Client: My target is an ArsR family transcriptional regulator from Phenylobacterium: MQQILSDERRLAILRCLWKSPGHCANEEVLGKYLRQVALYGGCDATRSALDHLDRVGAVHTRMHLSLMVAELTRRGADAAEGCTELEGVPKVGADCPY

The starting binder is an antibody Fv: VH: EVQLVESGGGLVQPGGSLRLSCAASGFTFGLIRMHWVRQAPGKGLEWVASIWDLFDATYYADSVKGRFTISADTSKNTAYLQMNSLRAEDTAVYYCAREAPLLLRGSLRGFDYWGQGTLVTVSS VL: DIQMTQSPSSLSASVGDRVTITCRASQSIRNYLAWYQQKPGKAPKLLIYSASRLQSGVPSRFSGSRSGTDFTLTISSLQPEDFATYYCQQIYYRFNQWTFGQGTKVEIK

This is the structural model for those sequences.
């Protein structure tokens, strides 16, 4: 169960960043989004998801004013659109729009 | 049930201002983008402005940049369009619409609910 | 900026006819396209999203397809309630715009 929620949290973050202006958000904004889709697991869970997404090349993370900031990469955007698969991130449906 | 109700339209002289309101009910305001779309008499649909309150993000068509301001008050479940420096070509029915929520594995869905529209007439 | 070009601007058809409407994007929008129906004096109604997926409650006589940057809305057998104006819209988040085509009016012959 926790593994399923962790994977879903990662996908939700990617799709939120993909939808967002500039493809960038801090962990507080991402936390608010996760609460509204019922995937919030606390600050540590948000950072753990961002660390994973950084490791698989889906986002770049940095610290700004004590907040973790994530910026979506091209690879992350492709995964959010279902055009590629990432380890530890659930597959988006098979309607990749290439 | 999702409902969107526009208000604030009317007759205004060129160079004047109006503020439109879009009162929303039946969904969580701020999680999704809200949009304003206008339709001049006998013409097609034109996207005007959007807001995603969660991100404090606003978007404008080139034709209205600098003159129109979109805003939201989540506590009142209402979006606003402040229209300044109005021109004759701004005459239109103004609709508000919501962007359909993006399901985690779902496809992009467009605007699934629209208001009834409010008429703005800009003439001498 | 992205432009959406619809054709034809209008067409006349009889009940039972097969009707096709075309929309072309000025650059790739992948399958991020929606189709709307609008009747006089009413707000638009979402018919199709993601180029080919039917919105809930829309009759199966409506269908959508994509070939590259060309998109088609098809009504397989036109009904009296289908006389309306149809709009395509690109909905690709990357452009931060929600651009409509010019519209196609479907009139009774």

Where do they meet?

Consultant: Around the target helix bearing R15, W18 and K19, neighbouring helices and loops, and the tail ending in P97 and Y98. H: and L: mark the binder's heavy and light chains, each numbered sequentially; unprefixed residues are the target's. These structures and binding effects are model predictions, so experiments might show otherwise.

Client: H:R33 in CDR-H1 hydrogen-bonds to the K19 backbone, and L:Y93 in CDR-L3 rests against W18 and K19. In which direction do H:R33E and L:Y93W push predicted binding?

Consultant: Upward, by prediction. H:E33 forms a salt bridge with K19, while L:W93 keeps the tyrosine's partners. Opposite charges and a broader ring plausibly suit this patch, though neither mutation is isolated. This becomes the template.

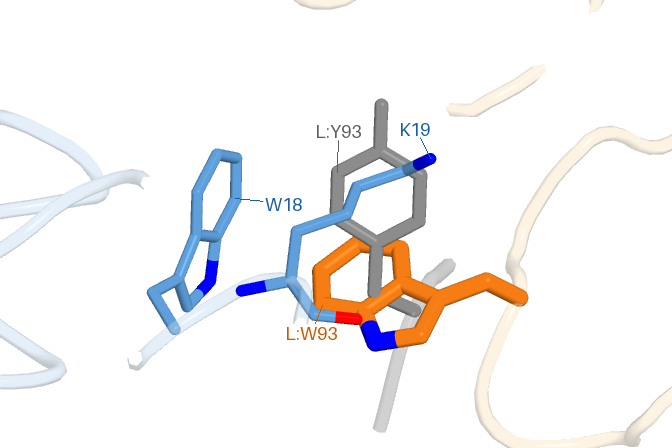
L:Y93W beside W18 and K19, with the old side chain gray, the new orange and target residues blue. Only one of the repeated predictions is pictured each time, with dashes for its possible hydrogen bonds; some don't hold up in repeat predictions, and the text doesn't count them.

Client: Next come H:E33Q and L:W93Y at those same contacts, plus L:N96D, where the asparagine has no steady partner. Is this variant predicted to hold on more tightly?

Consultant: Seemingly not; its predicted grip loosens greatly. H:Q33 touches K19 without a salt bridge, L:Y93 still meets W18 and K19, and L:D96 finds no steady partner. The lost charge pair is a plausible cause, but any of the mutations could contribute.

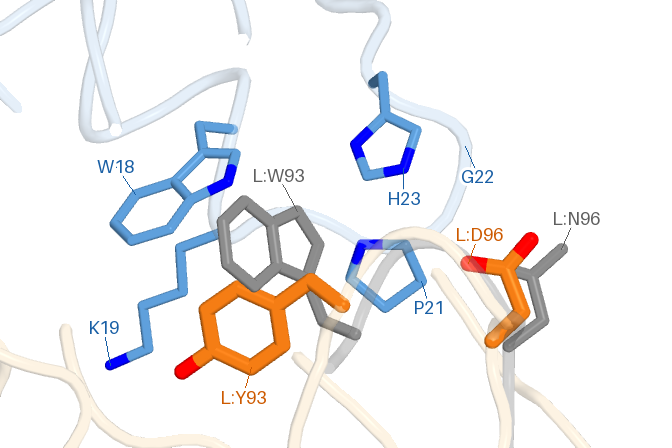
L:W93Y and L:N96D near W18, K19 and H23, with the old binder laid onto the new pose.

Client: L:N31 in CDR-L1 lies against P97. Would L:N31R hurt how the binder sticks?

Consultant: Yes, it's predicted to hurt. The arginine hydrogen-bonds to the D95 and C96 backbone and touches P97, but L:Y32 loses its P97 contact. The longer side chain may disturb how the tail sits.

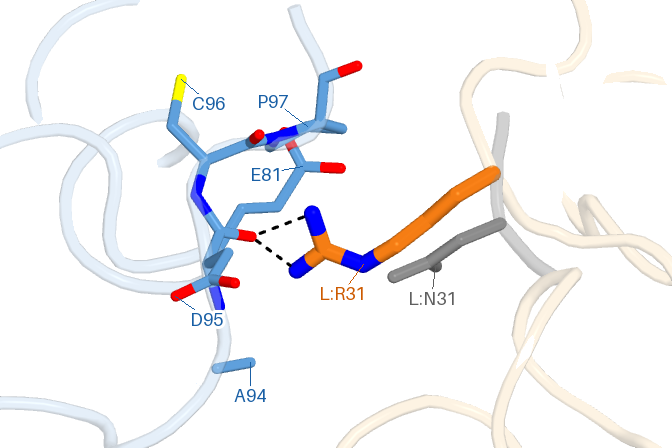
L:N31R near D95, C96 and P97.

Client: H:T28 has no steady contact, H:L54 in CDR-H2 meets V29, K32 and Y33, and H:G106 in CDR-H3 makes backbone hydrogen bonds with R15 and V92. True or false: H:T28I, H:L54V and H:G106N together are expected to cost binding.

Consultant: True, much predicted binding is lost, and the binder cannot be placed reliably. Perhaps that close backbone approach needs glycine, or valine reaches too little; this trial cannot separate them.

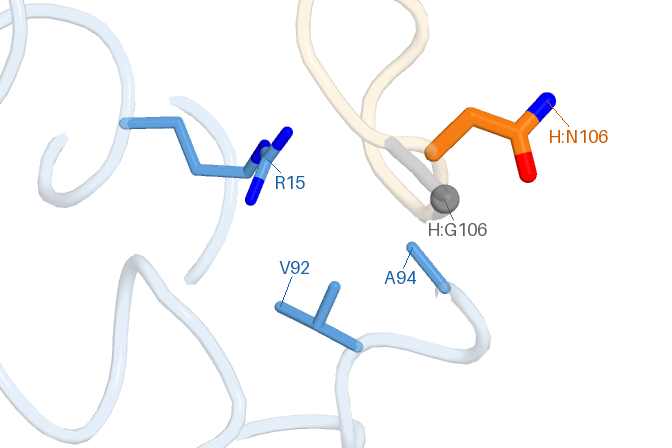
H:G106N near R15, V92 and A94.

Client: H:L102 contacts R15, W18 and K19; L:Y32 contacts W18 and P97 and hydrogen-bonds to E81. Would H:L102F with L:Y32Q be expected to raise or lower binding relative to the template?

Consultant: They're predicted to lower it sharply, with no dependable pose. Losing the ring against W18 and P97 could be responsible, as could extra bulk at H:102.

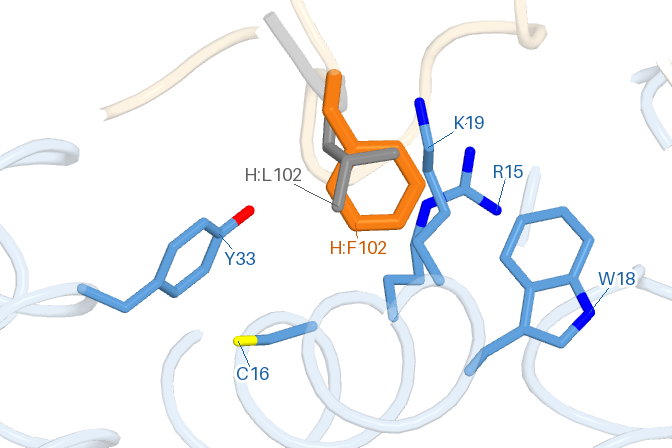
H:L102F near R15, W18 and K19.

Client: H:F55 in CDR-H2 nestles among C16, S20, P21, A25 and V29. Is the H:F55M variant predicted to bind more tightly than the template?

Consultant: No; computed binding is weaker. Methionine keeps S20, P21 and V29 but misses C16 and A25, and neighbouring H:W52 and H:L54 also lose contacts. A flat ring probably fills this largely nonpolar pocket better.

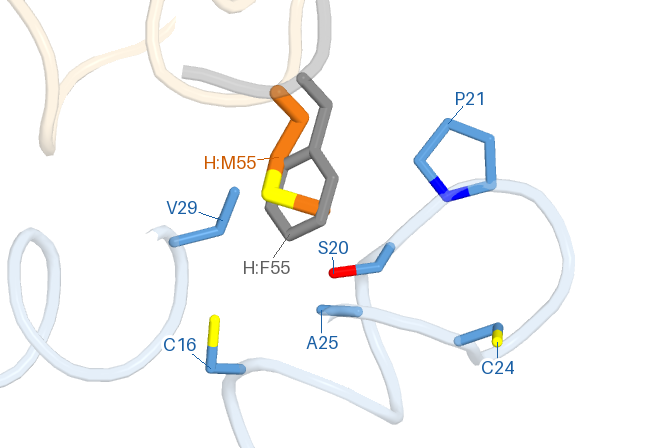
H:F55M among C16, S20, P21, A25 and V29.

Client: L:R30 salt-bridges E81, touches P97 and hydrogen-bonds to Y98. L:N31 meets P97, and L:W93 meets W18 and K19. Which way do L:R30S, L:N31Y and L:W93Y push modelled binding?

Consultant: Steeply downward in the prediction, leaving the binding geometry uncertain. Serine cannot keep the salt bridge, and tyrosine might crowd the tail, but the blame cannot be assigned.

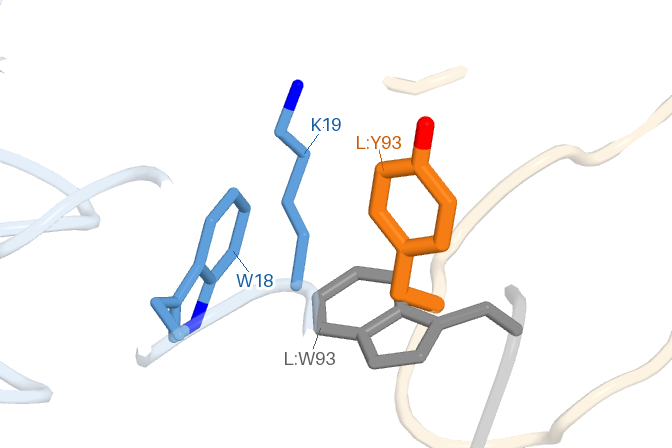
L:W93Y beside W18 and K19.

Client: With L:R30V alone, replacing that arginine beside E81, P97 and Y98, is the binder expected to hold on more tightly?

Consultant: Seemingly not; its modelled grip loosens. Valine retains only P97, suggesting that this position benefits from arginine's charge and reach.

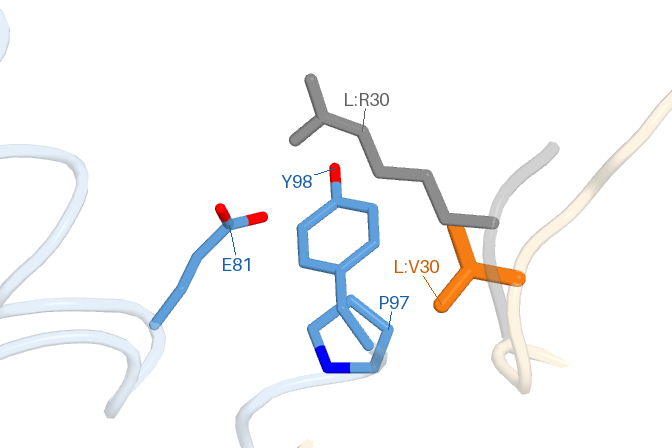
L:R30V near E81, P97 and Y98.

Client: H:A57 grazes P21, H:L102 meets R15, W18 and K19, and H:L104 meets A12 and L39. Would H:A57N, H:L102F and H:L104D hurt?

Consultant: Yes, they're predicted to. H:N57 rests against P21 and H:F102 keeps the leucine's partners, but H:D104 only brushes R15, and H:L103 loses its backbone hydrogen bond to R15. A charge probably suits the nonpolar A12 and L39 patch poorly. Since H:F102 permits a pose here, suspicion in its earlier pairing shifts toward L:Y32Q, without proof.

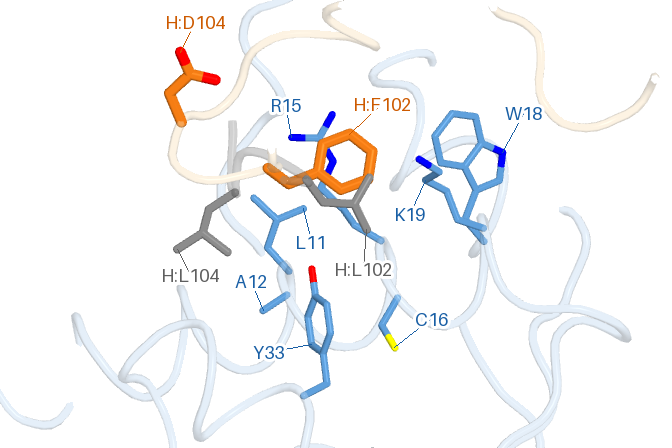
H:L102F and H:L104D near A12, R15, W18 and K19.

Client: H:F55 fills the pocket by P21, H:L103 bonds to R15 through its backbone, and L:R53 in CDR-L2 skims G93, A94 and D95. True or false: H:F55L, H:L103N and L:R53Q are expected to cost binding.

Consultant: True, the predicted loss is large, and no trustworthy pose emerges. Removing the H:55 ring fits the methionine result, though the other mutations may matter too.

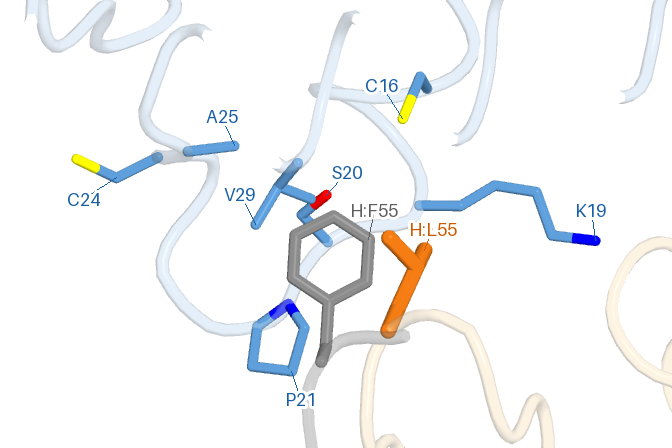
H:F55L among C16, S20, P21, A25 and V29.

Client: H:L104 sits against A12 and L39. Would H:L104I be expected to raise or lower binding?

Consultant: It's predicted to lower it. Yet isoleucine keeps those partners and adds L11, V37 and a backbone hydrogen bond to R15. The contacts don't explain the decline.

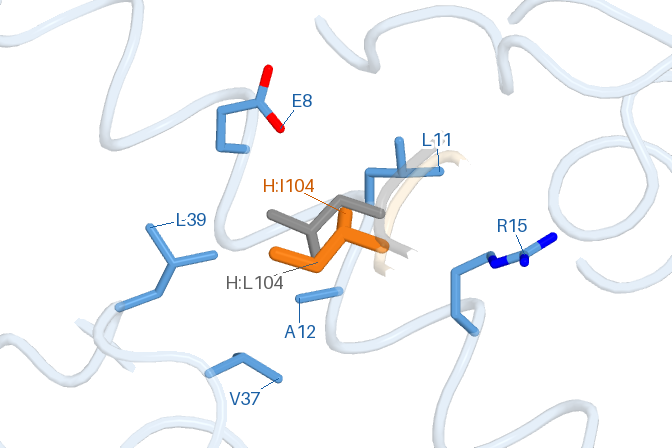
H:L104I near L11, A12, R15, V37 and L39.

Client: H:L103 in CDR-H3 contributes just its backbone bond to R15. Is the H:L103P variant expected to bind more tightly than the template?

Consultant: Yes, it's predicted to. Proline keeps that bond, while H:L104 trades L39 for L11. Proline restricts backbone rotation, so it may hold the loop in a suitable shape. This is the new template.

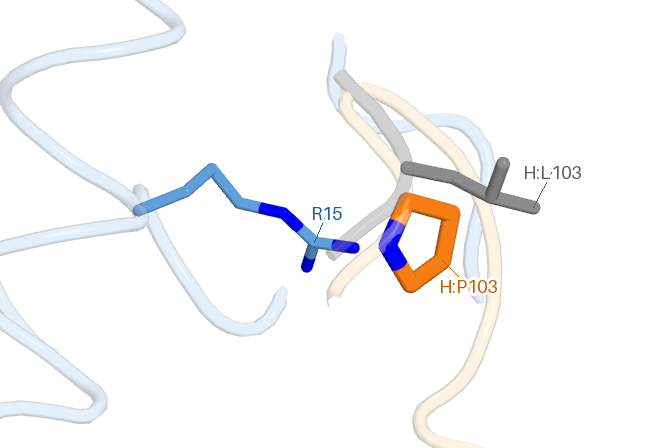
H:L103P beside R15.

Client: H:G30 has no steady contact, and H:L102 meets R15, W18 and K19. H:L104 now touches L11 and A12 and bonds to R15 through its backbone. In which direction do H:G30A, H:L102I and H:L104I push computed binding?

Consultant: Upward, as modelled, so all are carried forward. H:A30 brushes Q36, H:I102 keeps R15 and K19, and H:I104 meets L11 and L39 while retaining the R15 bond. The contacts offer no clear explanation. H:L104I alone was unfavorable earlier, so either its companions outweigh it or the changed loop accommodates it better.

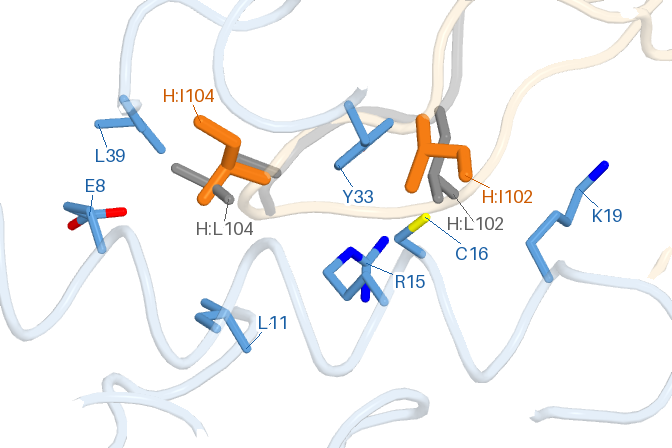
H:L102I and H:L104I near L11, R15, K19 and L39.

Client: H:R105 salt-bridges E8, hydrogen-bonds to the K91 backbone and lies against V92. Is the H:R105S variant expected to hold on more tightly?

Consultant: Seemingly not; its predicted grip loosens drastically, and its placement becomes unreliable. Serine is presumably too short, and lacks the charge, to link the E8 helix with the K91 loop.

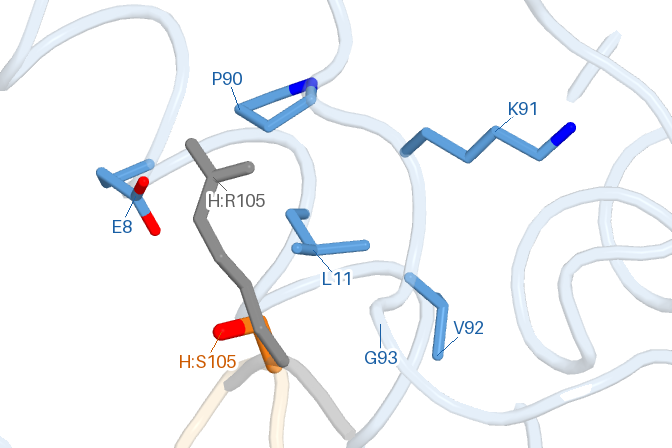
H:R105S near E8, K91 and V92.

Client: Take that arginine again, along with H:L108, which contacts W18 and K19, and L:R94, which skims W18, H23 and A77. Would H:R105F, H:L108D and L:R94Q hurt?

Consultant: Yes, they're predicted to hurt badly, with no credible pose. Phenylalanine cannot replace arginine's polar bonds, which fits the serine result. Aspartate against W18 may add a penalty, but the individual effects are unresolved.

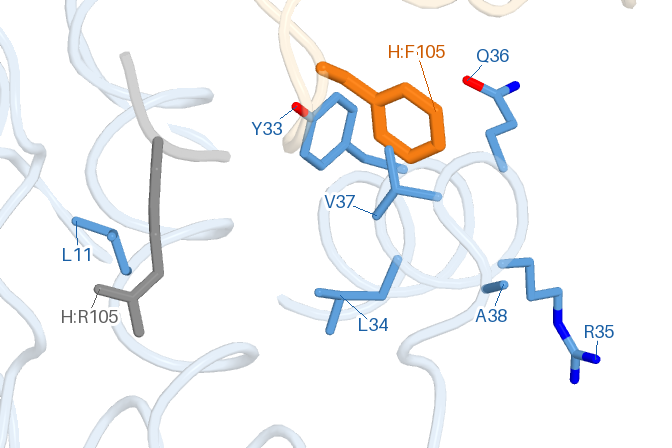
H:R105F near L11, Y33, Q36 and V37, with the variant laid onto the earlier design's pose.

Client: Which design comes out best, and what does this target want?

Consultant: The one carrying H:G30A, H:R33E, H:L102I, H:L103P, H:L104I and L:Y93W. Its predicted binding is far better than the start's, with a confidently modelled interface: VH: EVQLVESGGGLVQPGGSLRLSCAASGFTFALIEMHWVRQAPGKGLEWVASIWDLFDATYYADSVKGRFTISADTSKNTAYLQMNSLRAEDTAVYYCAREAPIPIRGSLRGFDYWGQGTLVTVSS VL: DIQMTQSPSSLSASVGDRVTITCRASQSIRNYLAWYQQKPGKAPKLLIYSASRLQSGVPSRFSGSRSGTDFTLTISSLQPEDFATYYCQQIYWRFNQWTFGQGTKVEIK

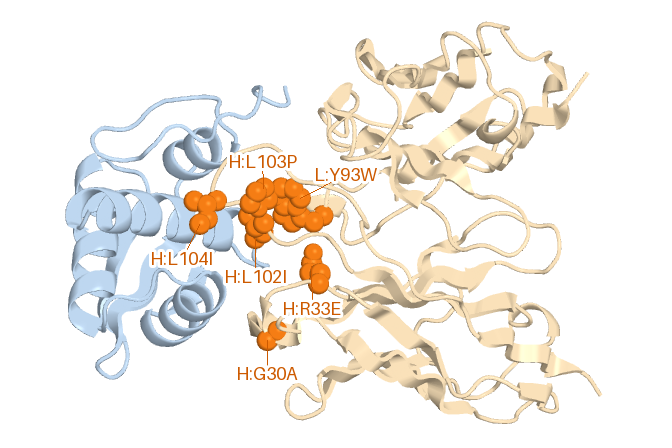
The final complex, with the target pale blue, the binder pale orange and side chains that differ from the start as orange spheres.

The predictions favor complementary charges: H:R105 at E8, L:R30 at E81, and H:E33 alongside H:E99 at K19. They favor phenylalanine at H:55 in the pocket by P21, with L:Y32 and L:W93 against W18. In CDR-H3 they favor proline at H:103, nonpolar side chains at H:102, H:104 and H:108, and H:G106, preserving the backbone bonds to R15 and V92. Support is most direct for H:R105, L:R30, H:F55 and H:P103; the other preferences rest on contacts and combined mutations.

They argue against removing those arginines or the H:55 ring, putting arginine at L:31, and, less certainly, placing acids on the nonpolar patches. Extra contacts alone do not guarantee better predicted binding.